Scientist: The target is TrpR YerC/YecD from Candidatus Borkfalkia: MKESDKMLDILYATILNCKTKEDAAALLADLCTYQEIEQMAQRAAAAKLLSEGKTYAEIIEQTGISSATLSRVSKELHRGHGGYARCLPGDEGGA

The starting nanobody, numbered sequentially like the target, is: EVQVVESGGGLVQPGGSLRLSCAASGFPSDDVDYWMGWYRQAPGNQHERVAIIFSTGAAFYPDSVKGRFTISRDNAKNTGYLQMNSLKSEDTAVYYCATRIEEGELSDYDYWGQGTQVTVSS

Backbone model:
Amino acid sequence: MKESDKMLDILYATILNCKTKEDAAALLADLCTYQEIEQMAQRAAAAKLLSEGKTYAEIIEQTGISSATLSRVSKELHRGHGGYARCLPGDEGGA
Amino acid sequence: EVQVVESGGGLVQPGGSLRLSCAASGFPSDDVDYWMGWYRQAPGNQHERVAIIFSTGAAFYPDSVKGRFTISRDNAKNTGYLQMNSLKSEDTAVYYCATRIEEGELSDYDYWGQGTQVTVSS
């Protein structure tokens, strides 16, 4: 096993130990710059809005995402690793 | 020219099931990425998304139908399906299939079908 694979296993295990939104926020703040967090949040928000069938114009306006980045987010929904499909939250509901 | 045609609507009792089909044709090539979605509209209401599915089968639902409705697609036939179980009177609406090509330059041009009526009543 390469040393990089061992480090990735530590990362994945650390993420899996997050139980609350507060855990995730603290971990990301420790691991990432604020710019990295903003970029990840932007991509996640865009993927969520794409999953809701929103227009590209609406998504760009709401998130500030560039059209090039939005195209890449769309490609990951279609042909990616399945992370968005498995992990994006569902629509906000009454309960 | 992309066209979509819905079928499978009808009258069903509460608790019943229906399966809708959406046949798409006219894509510019055999390997085009597109999402398919199902929307519904009851009289006096706006369109509501009830399911969307992406090329690899990633599917998304609002909470109002999650667990009751399942979207699927057969990419070889360019056909999508909406399995609707545990139907309620509030599911009564015209159901529309829609699709958008999501390859190359982004476009907000969606292709819509004519709609198929689903009525849930005793």

Colleague: All structures and binding effects here are computed predictions, not measurements.

Scientist: The first candidate is F54Y. In CDR2, binder Phe54 rests against target Leu50, Ser51, Leu77 and His78. Would the change tighten or loosen the grip?

Colleague: Loosen it greatly, the prediction says, and no reliable bound arrangement emerges. Tyrosine adds only a hydroxyl, so I infer that this partly greasy site lacks either the room or a hydrogen-bond partner for it.

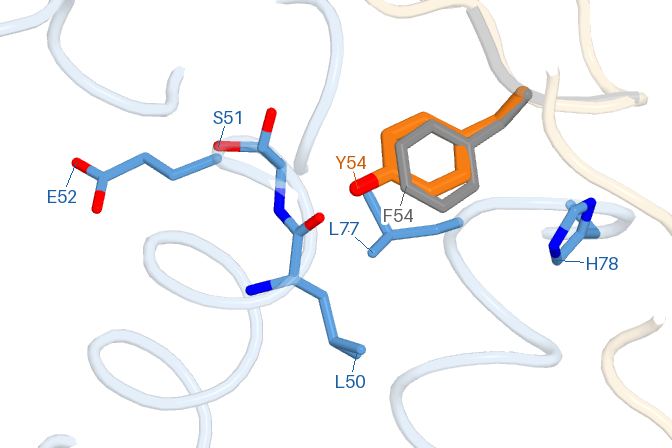
F54Y is laid onto the starting pose near target Leu50, Ser51, Leu77 and His78, with the old side chain gray, the new one orange and target residues blue. Each close-up shows one of several predicted models, with close polar atoms joined by dashes; the discussion ignores those that don't recur across predictions.

Scientist: Binder Leu106, in CDR3, leans on target Tyr56. How does L106E rate: better binder, worse binder or equivalent?

Colleague: A far worse binder, as modelled. Its placement is too uncertain to assign new contacts. Leucine offers the aromatic ring a nonpolar surface, whereas glutamate would probably pay heavily to shed its water there.

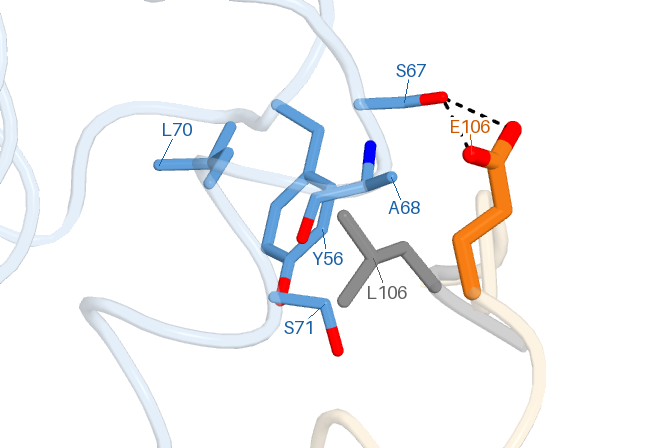
L106E is shown with target Tyr56, Ser67, Ala68, Leu70 and Ser71.

Scientist: Binder Thr56, in CDR2, lies against target His78 and hydrogen-bonds to its backbone through both main chain and side chain. Is T56D a gain-of-affinity change?

Colleague: No, predicted affinity falls sharply, and the binder finds no convincing position. A plausible cause is that threonine can donate a hydrogen bond to a backbone carbonyl, while a charged aspartate side chain cannot.

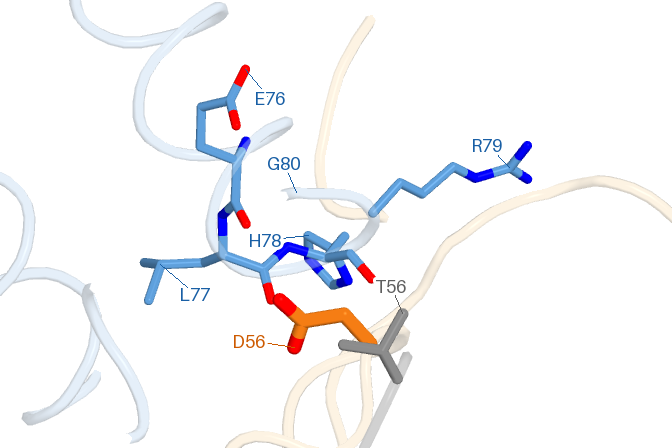
T56D is overlaid on the starting pose beside target Leu77, His78 and Arg79.

Scientist: T56N replaces that same threonine next to target His78. Does this candidate bind more tightly or more loosely than the running best?

Colleague: More tightly, by prediction, so it becomes the running best. Binder Asn56 keeps the bonds to target His78, adds a hydrogen bond to the backbone of Leu77 and touches Arg79, although binder Ala58 loses contact with target Ala85. Asparagine is shaped much like aspartate but is neutral and can donate hydrogen bonds, which likely explains their opposite results.

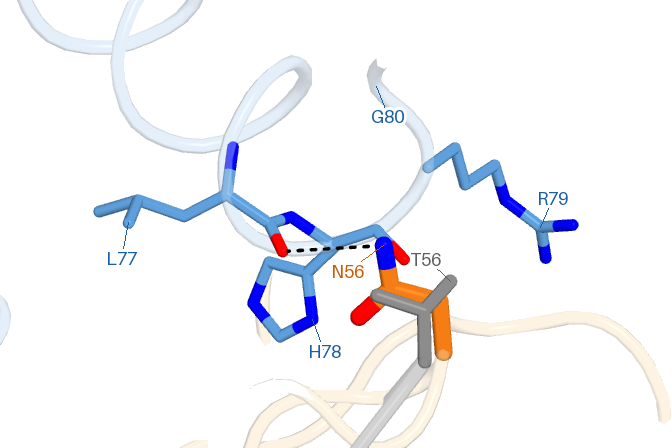
T56N appears with target Leu77, His78, Arg79 and Gly80.

Scientist: With T56N carried forward, binder Phe60 in CDR2 sits among target Ser51, Leu77, Tyr84, Ala85 and Leu88. Would F60A compromise the hold?

Colleague: Yes, the expected loss is severe, with no dependable model of the complex. Alanine's methyl group presumably cannot cover the broad, mostly hydrophobic patch that the phenyl ring spans.

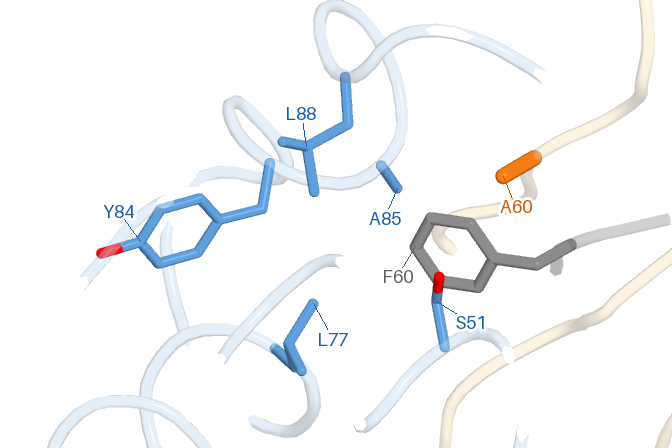
F60A is shown among target Ser51, Leu77, Tyr84, Ala85 and Leu88.

Scientist: Binder Arg100, in CDR3, hydrogen-bonds to the backbone of target Gly53 and Lys54. Is R100E bad news for binding?

Colleague: Yes, very bad news in the prediction, and the bound geometry is unresolved. Arginine carries hydrogen-bond donors on a long arm. Glutamate is shorter and negative, which probably makes it a poor partner for the carbonyl oxygens of this target loop.

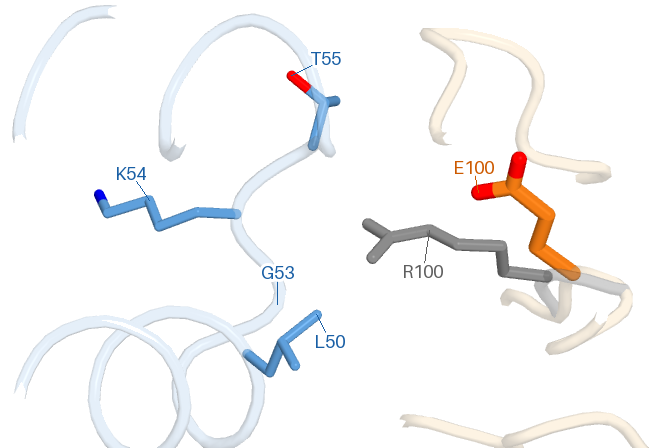
R100E is placed on the earlier design's pose near target Gly53, Lys54 and Thr55.

Scientist: F54M replaces the binder ring that meets target Leu50, Ser51, Leu77 and His78. Would that tighten or loosen the grip?

Colleague: Loosen it, by a large computed margin. Binder Met54 still reaches target Leu77 and His78 but gives up Leu50 and Ser51. Being hydrophobic is apparently not enough: the flat, rigid ring seems to bridge two helical segments in a way that a flexible chain does not.

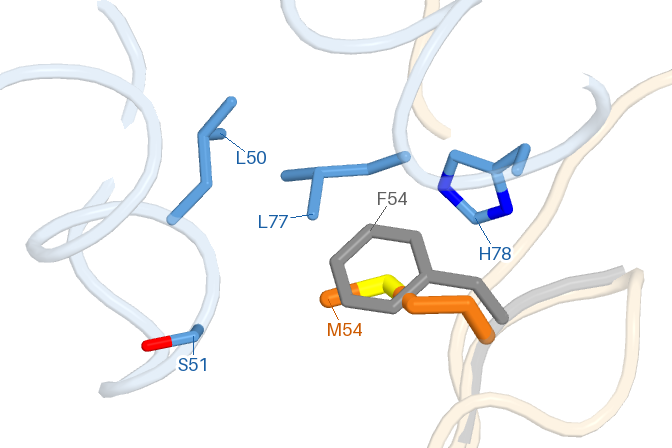
F54M is drawn with target Leu50, Ser51, Leu77 and His78.

Scientist: Evaluate F54D, at the same bridge between target Leu50 and Leu77: better, worse or equivalent?

Colleague: Much worse in predicted binding, with no trustworthy contacts to describe. The likely penalty is twofold, since the ring's packing disappears and a charge arrives beside the target's leucines.

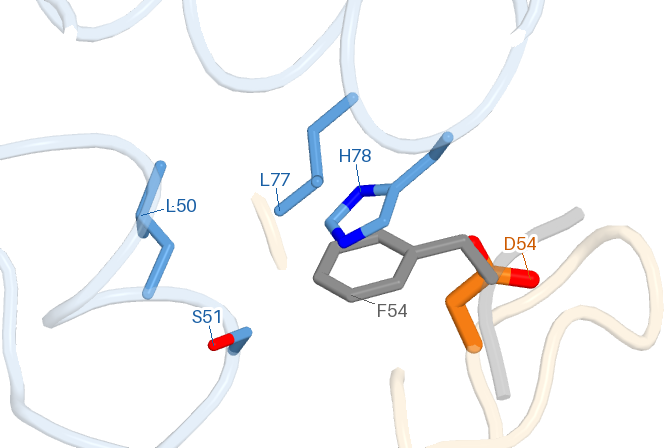
F54D appears beside target Leu50, Ser51, Leu77 and His78.

Scientist: F54G takes the side chain away from that target patch altogether. Does it gain affinity?

Colleague: No, modelled affinity drops steeply, and the binder has no settled placement. Glycine adds neither bulk nor charge, which suggests that losing the ring is costly in itself. Extra flexibility in CDR2 may also contribute.

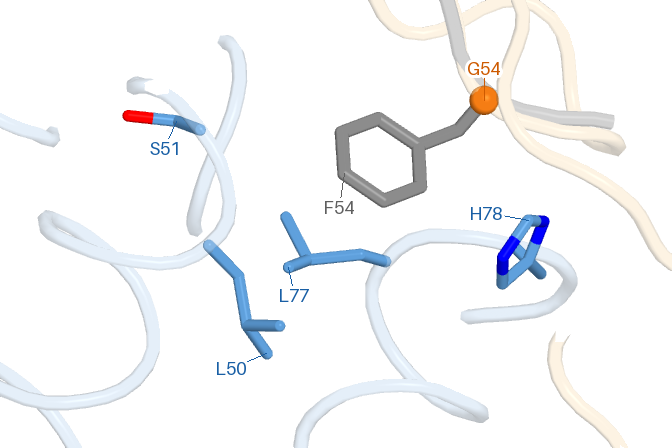
F54G is superimposed on the earlier pose with target Leu50, Ser51, Leu77 and His78.

Scientist: In the running best, binder Ser107 of CDR3 touches target Tyr56. Does S107W bind more tightly or more loosely?

Colleague: Neither; it is predicted to bind about as well, so serine stays. Binder Trp107 makes no lasting target contact, while its neighbour Asp108 picks up contact with target Thr55. A large ring probably offers little unless it has a surface to settle on.

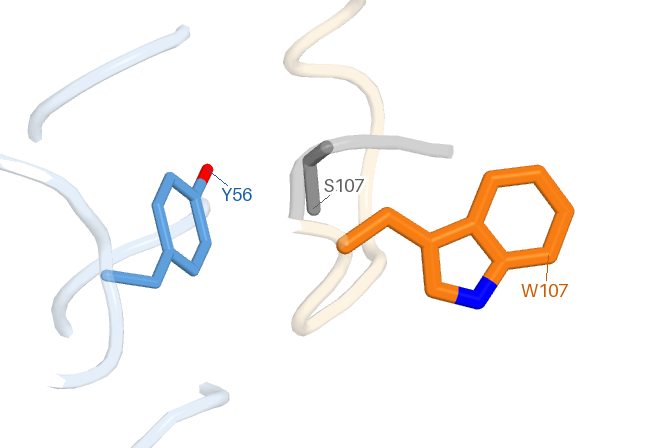
S107W is shown with target Tyr56.

Scientist: Binder Tyr61, in CDR2, only grazes target Asp91. Would Y61F compromise the hold?

Colleague: Unlikely; the computed hold stays about the same, and the change is not kept. Phenylalanine brushes target Asp91 just as lightly, so the hydroxyl seems to contribute little to the interface.

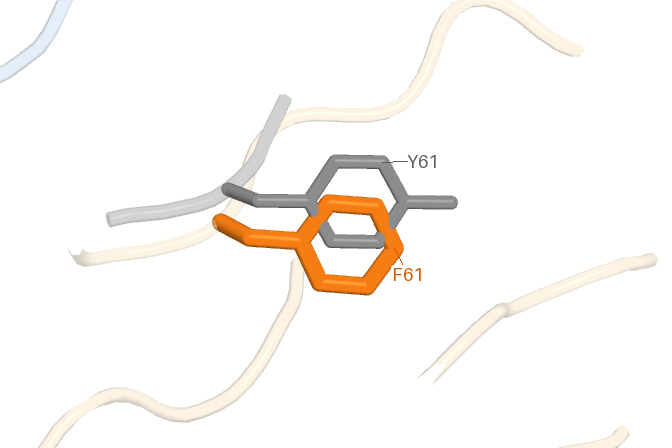
Y61F is shown with no target residue close enough to draw.

Scientist: Binder Asp33, in CDR1, lies against target His78 and Arg79 and forms a salt bridge with the arginine. Is D33S bad news?

Colleague: Yes, binding is predicted to weaken. Binder Ser33 still touches target His78 and makes a hydrogen bond to Arg79, but the salt bridge is gone. A neutral hydroxyl appears to be only a partial substitute for a negative charge.

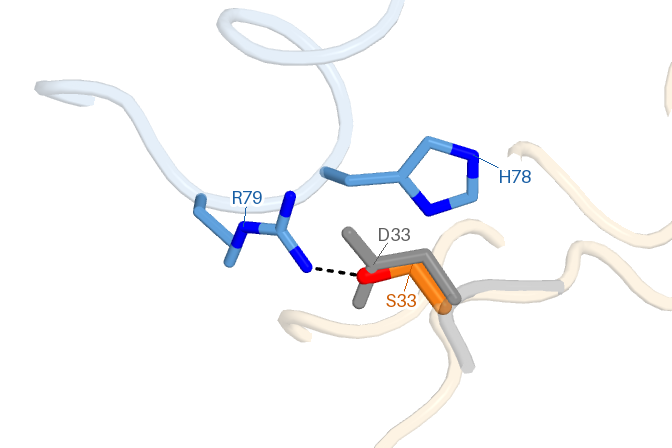
D33S is drawn beside target His78 and Arg79.

Scientist: And D33G, replacing the same partner of target His78 and Arg79: a tighter grip or a looser one?

Colleague: Far looser, according to the prediction, with no clear binding position. Glycine cannot supply even the side-chain hydrogen bond that serine offers, and it may make the loop more mobile. Either could explain the larger loss.

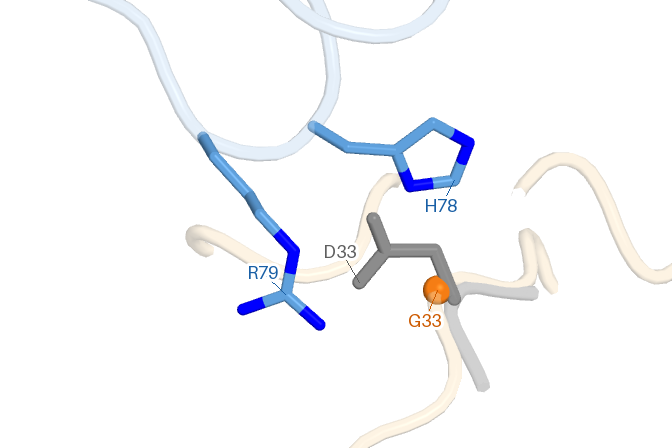
D33G appears with target His78 and Arg79.

Scientist: R100L changes the binder arginine that bonds to the backbone of target Gly53 and Lys54. Is that candidate better, worse or equivalent?

Colleague: It is expected to bind much worse, and its contacts cannot be read reliably. Leucine is uncharged, so glutamate's negative charge is probably not the whole problem at this position. Both replacements lack arginine's reach, positive charge and side-chain donors.

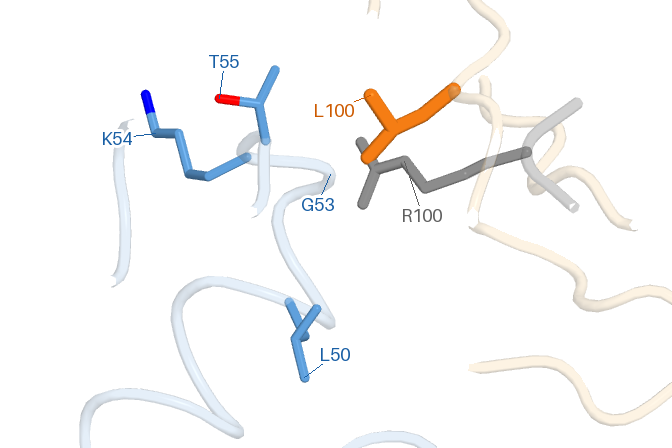
R100L is shown near target Leu50, Gly53, Lys54 and Thr55.

Scientist: Binder Tyr34, in CDR1, makes only glancing contact with target His78. Does Y34M raise affinity?

Colleague: No, predicted affinity is essentially unchanged, and tyrosine remains. Methionine's contact with target His78 is equally faint. Unlike the adjacent binder Asp33, this side chain seems to do little at the interface.

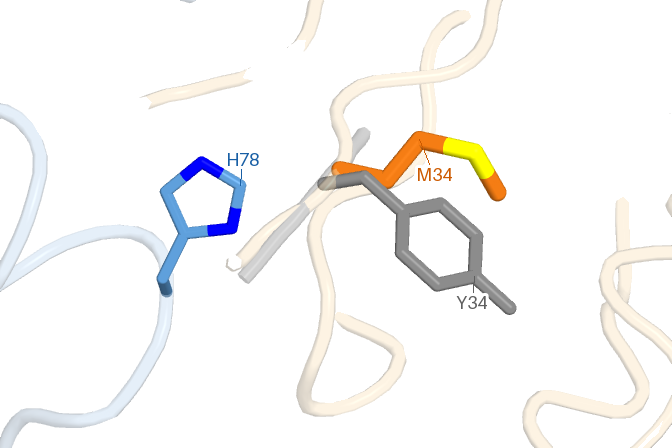
Y34M is drawn with target His78.

Scientist: Binder Asp110, in CDR3, has no persistent contact with the target. Does D110Y bind more tightly or more loosely than the running best?

Colleague: More tightly in the model, making T56N/D110Y the running best. Binder Tyr110 hydrogen-bonds to the backbone of target Gly53 and rests on target Thr55. Tyrosine probably helps by spanning a gap that aspartate cannot, with a ring for packing and a hydroxyl for bonding.

Other CDR3 contacts shift too and may contribute. Binder Leu106 gains contact with target Tyr56, and binder Asp108 with target Thr55 and Tyr56. Meanwhile, binder Arg100 loses its bond to target Gly53, and binder Ser107 eases off target Tyr56.

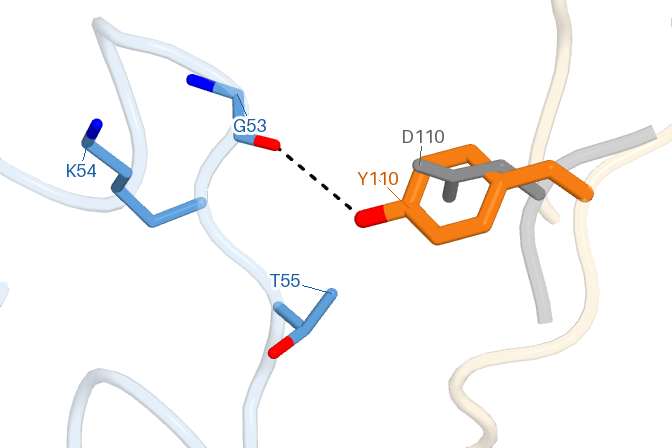
D110Y appears beside target Gly53, Lys54 and Thr55.

Scientist: On that background, binder Asn56 bonds to the backbone of target Leu77 and His78 and lies against His78 and Arg79. Would N56E compromise the hold?

Colleague: Yes, the predicted hold is far weaker, and no credible pose results. Glutamate echoes aspartate here. Although target Arg79 is close, this position seems to need a donor for backbone carbonyls, which threonine and asparagine provide and the acidic side chains do not.

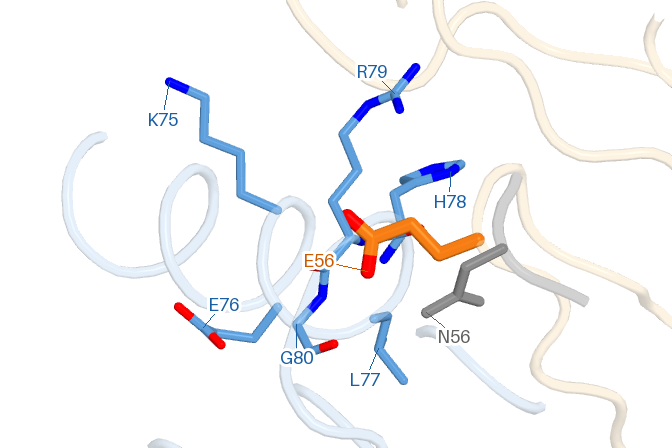
N56E is laid over the earlier pose near target Glu76, Leu77, His78 and Arg79.

Scientist: Binder Ser55, in CDR2, touches target His78 and hydrogen-bonds to it through both backbone and side chain. Is S55T bad news for binding?

Colleague: No, it is good news for predicted binding, and the change joins the running best. Binder Thr55 keeps the same contacts with target His78, while binder Asn56 loses its bond to target Leu77, so the contacts do not explain the gain. The added methyl group might steady the loop, but that is conjecture.

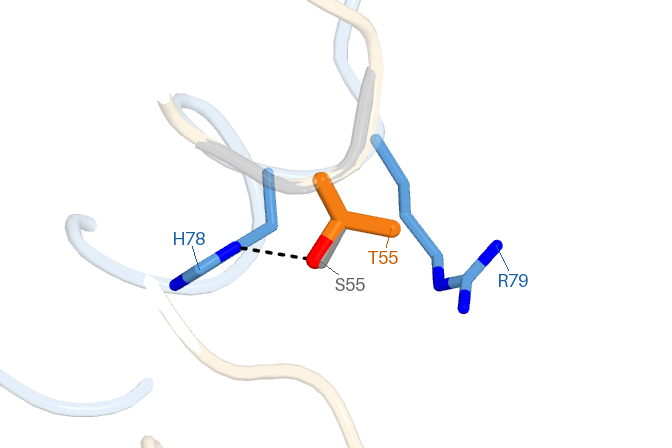
S55T is shown with target His78 and Arg79.

Scientist: Binder Ser107 now just skims target Tyr56. Would S107Y tighten or loosen the grip?

Colleague: Neither, likely; modelled binding is about level, and the running best stands. Binder Tyr107 hardly meets target Tyr56 either. As with tryptophan, the position seems to tolerate an aromatic ring without making use of it.

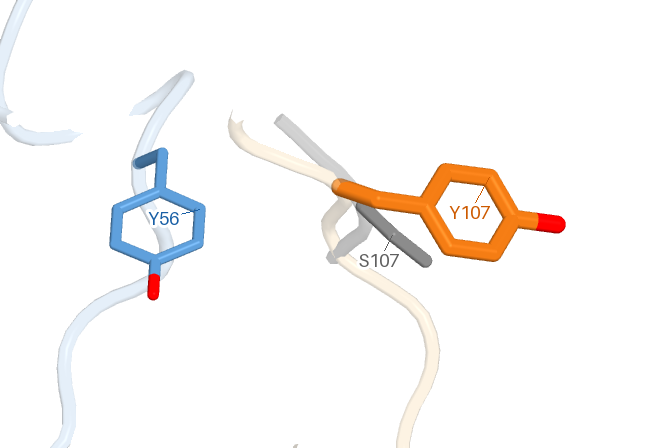
S107Y is drawn beside target Tyr56.

Scientist: Which design is best overall?

Colleague: The one carrying S55T/T56N/D110Y. It is predicted to bind far better than the start, with moderate confidence in its modelled interface.

Its sequence is: EVQVVESGGGLVQPGGSLRLSCAASGFPSDDVDYWMGWYRQAPGNQHERVAIIFTNGAAFYPDSVKGRFTISRDNAKNTGYLQMNSLKSEDTAVYYCATRIEEGELSDYYYWGQGTQVTVSS

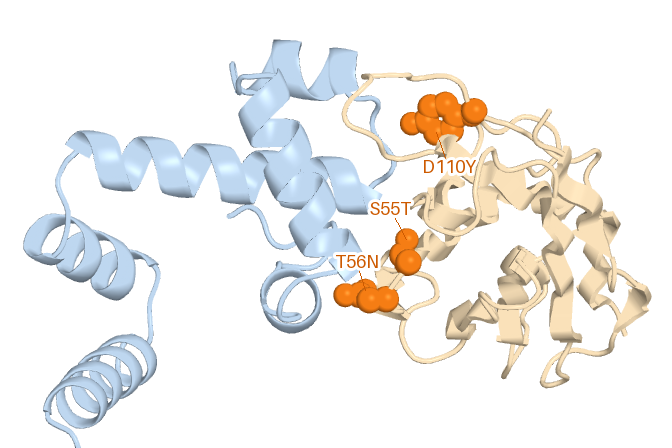
The whole final complex shows the target in pale blue and the binder in pale orange, with the S55T/T56N/D110Y side chains as orange spheres.

Scientist: What does this target want from a binder?

Colleague: The predictions favor a hydrophobic centre with well-placed polar groups around it. Binder Phe54 and Phe60 cover the patch that includes target Leu50, Leu77, Tyr84 and Leu88. At binder position 54, even tyrosine and methionine are poor substitutes for phenylalanine.

Around target His78 and Arg79, they favor threonine at binder position 55, the neutral donor asparagine at 56, and aspartate at 33 for the salt bridge. Along target Gly53 to Tyr56, they favor binder Arg100 and Tyr110, which reach the backbone, and nonpolar Leu106 against the target's tyrosine. Binder Arg49, Glu102 and Asp108 also make polar contacts in the final model, though no candidate tests their importance.

The changes at lightly engaged binder positions 34, 61 and 107 make little predicted difference. The predictions favor keeping both phenylalanines, the arginine at 100 and the charge at 33, and avoiding acidic side chains at binder positions 54, 56, 100 and 106, where they would face nonpolar surface or the target's backbone.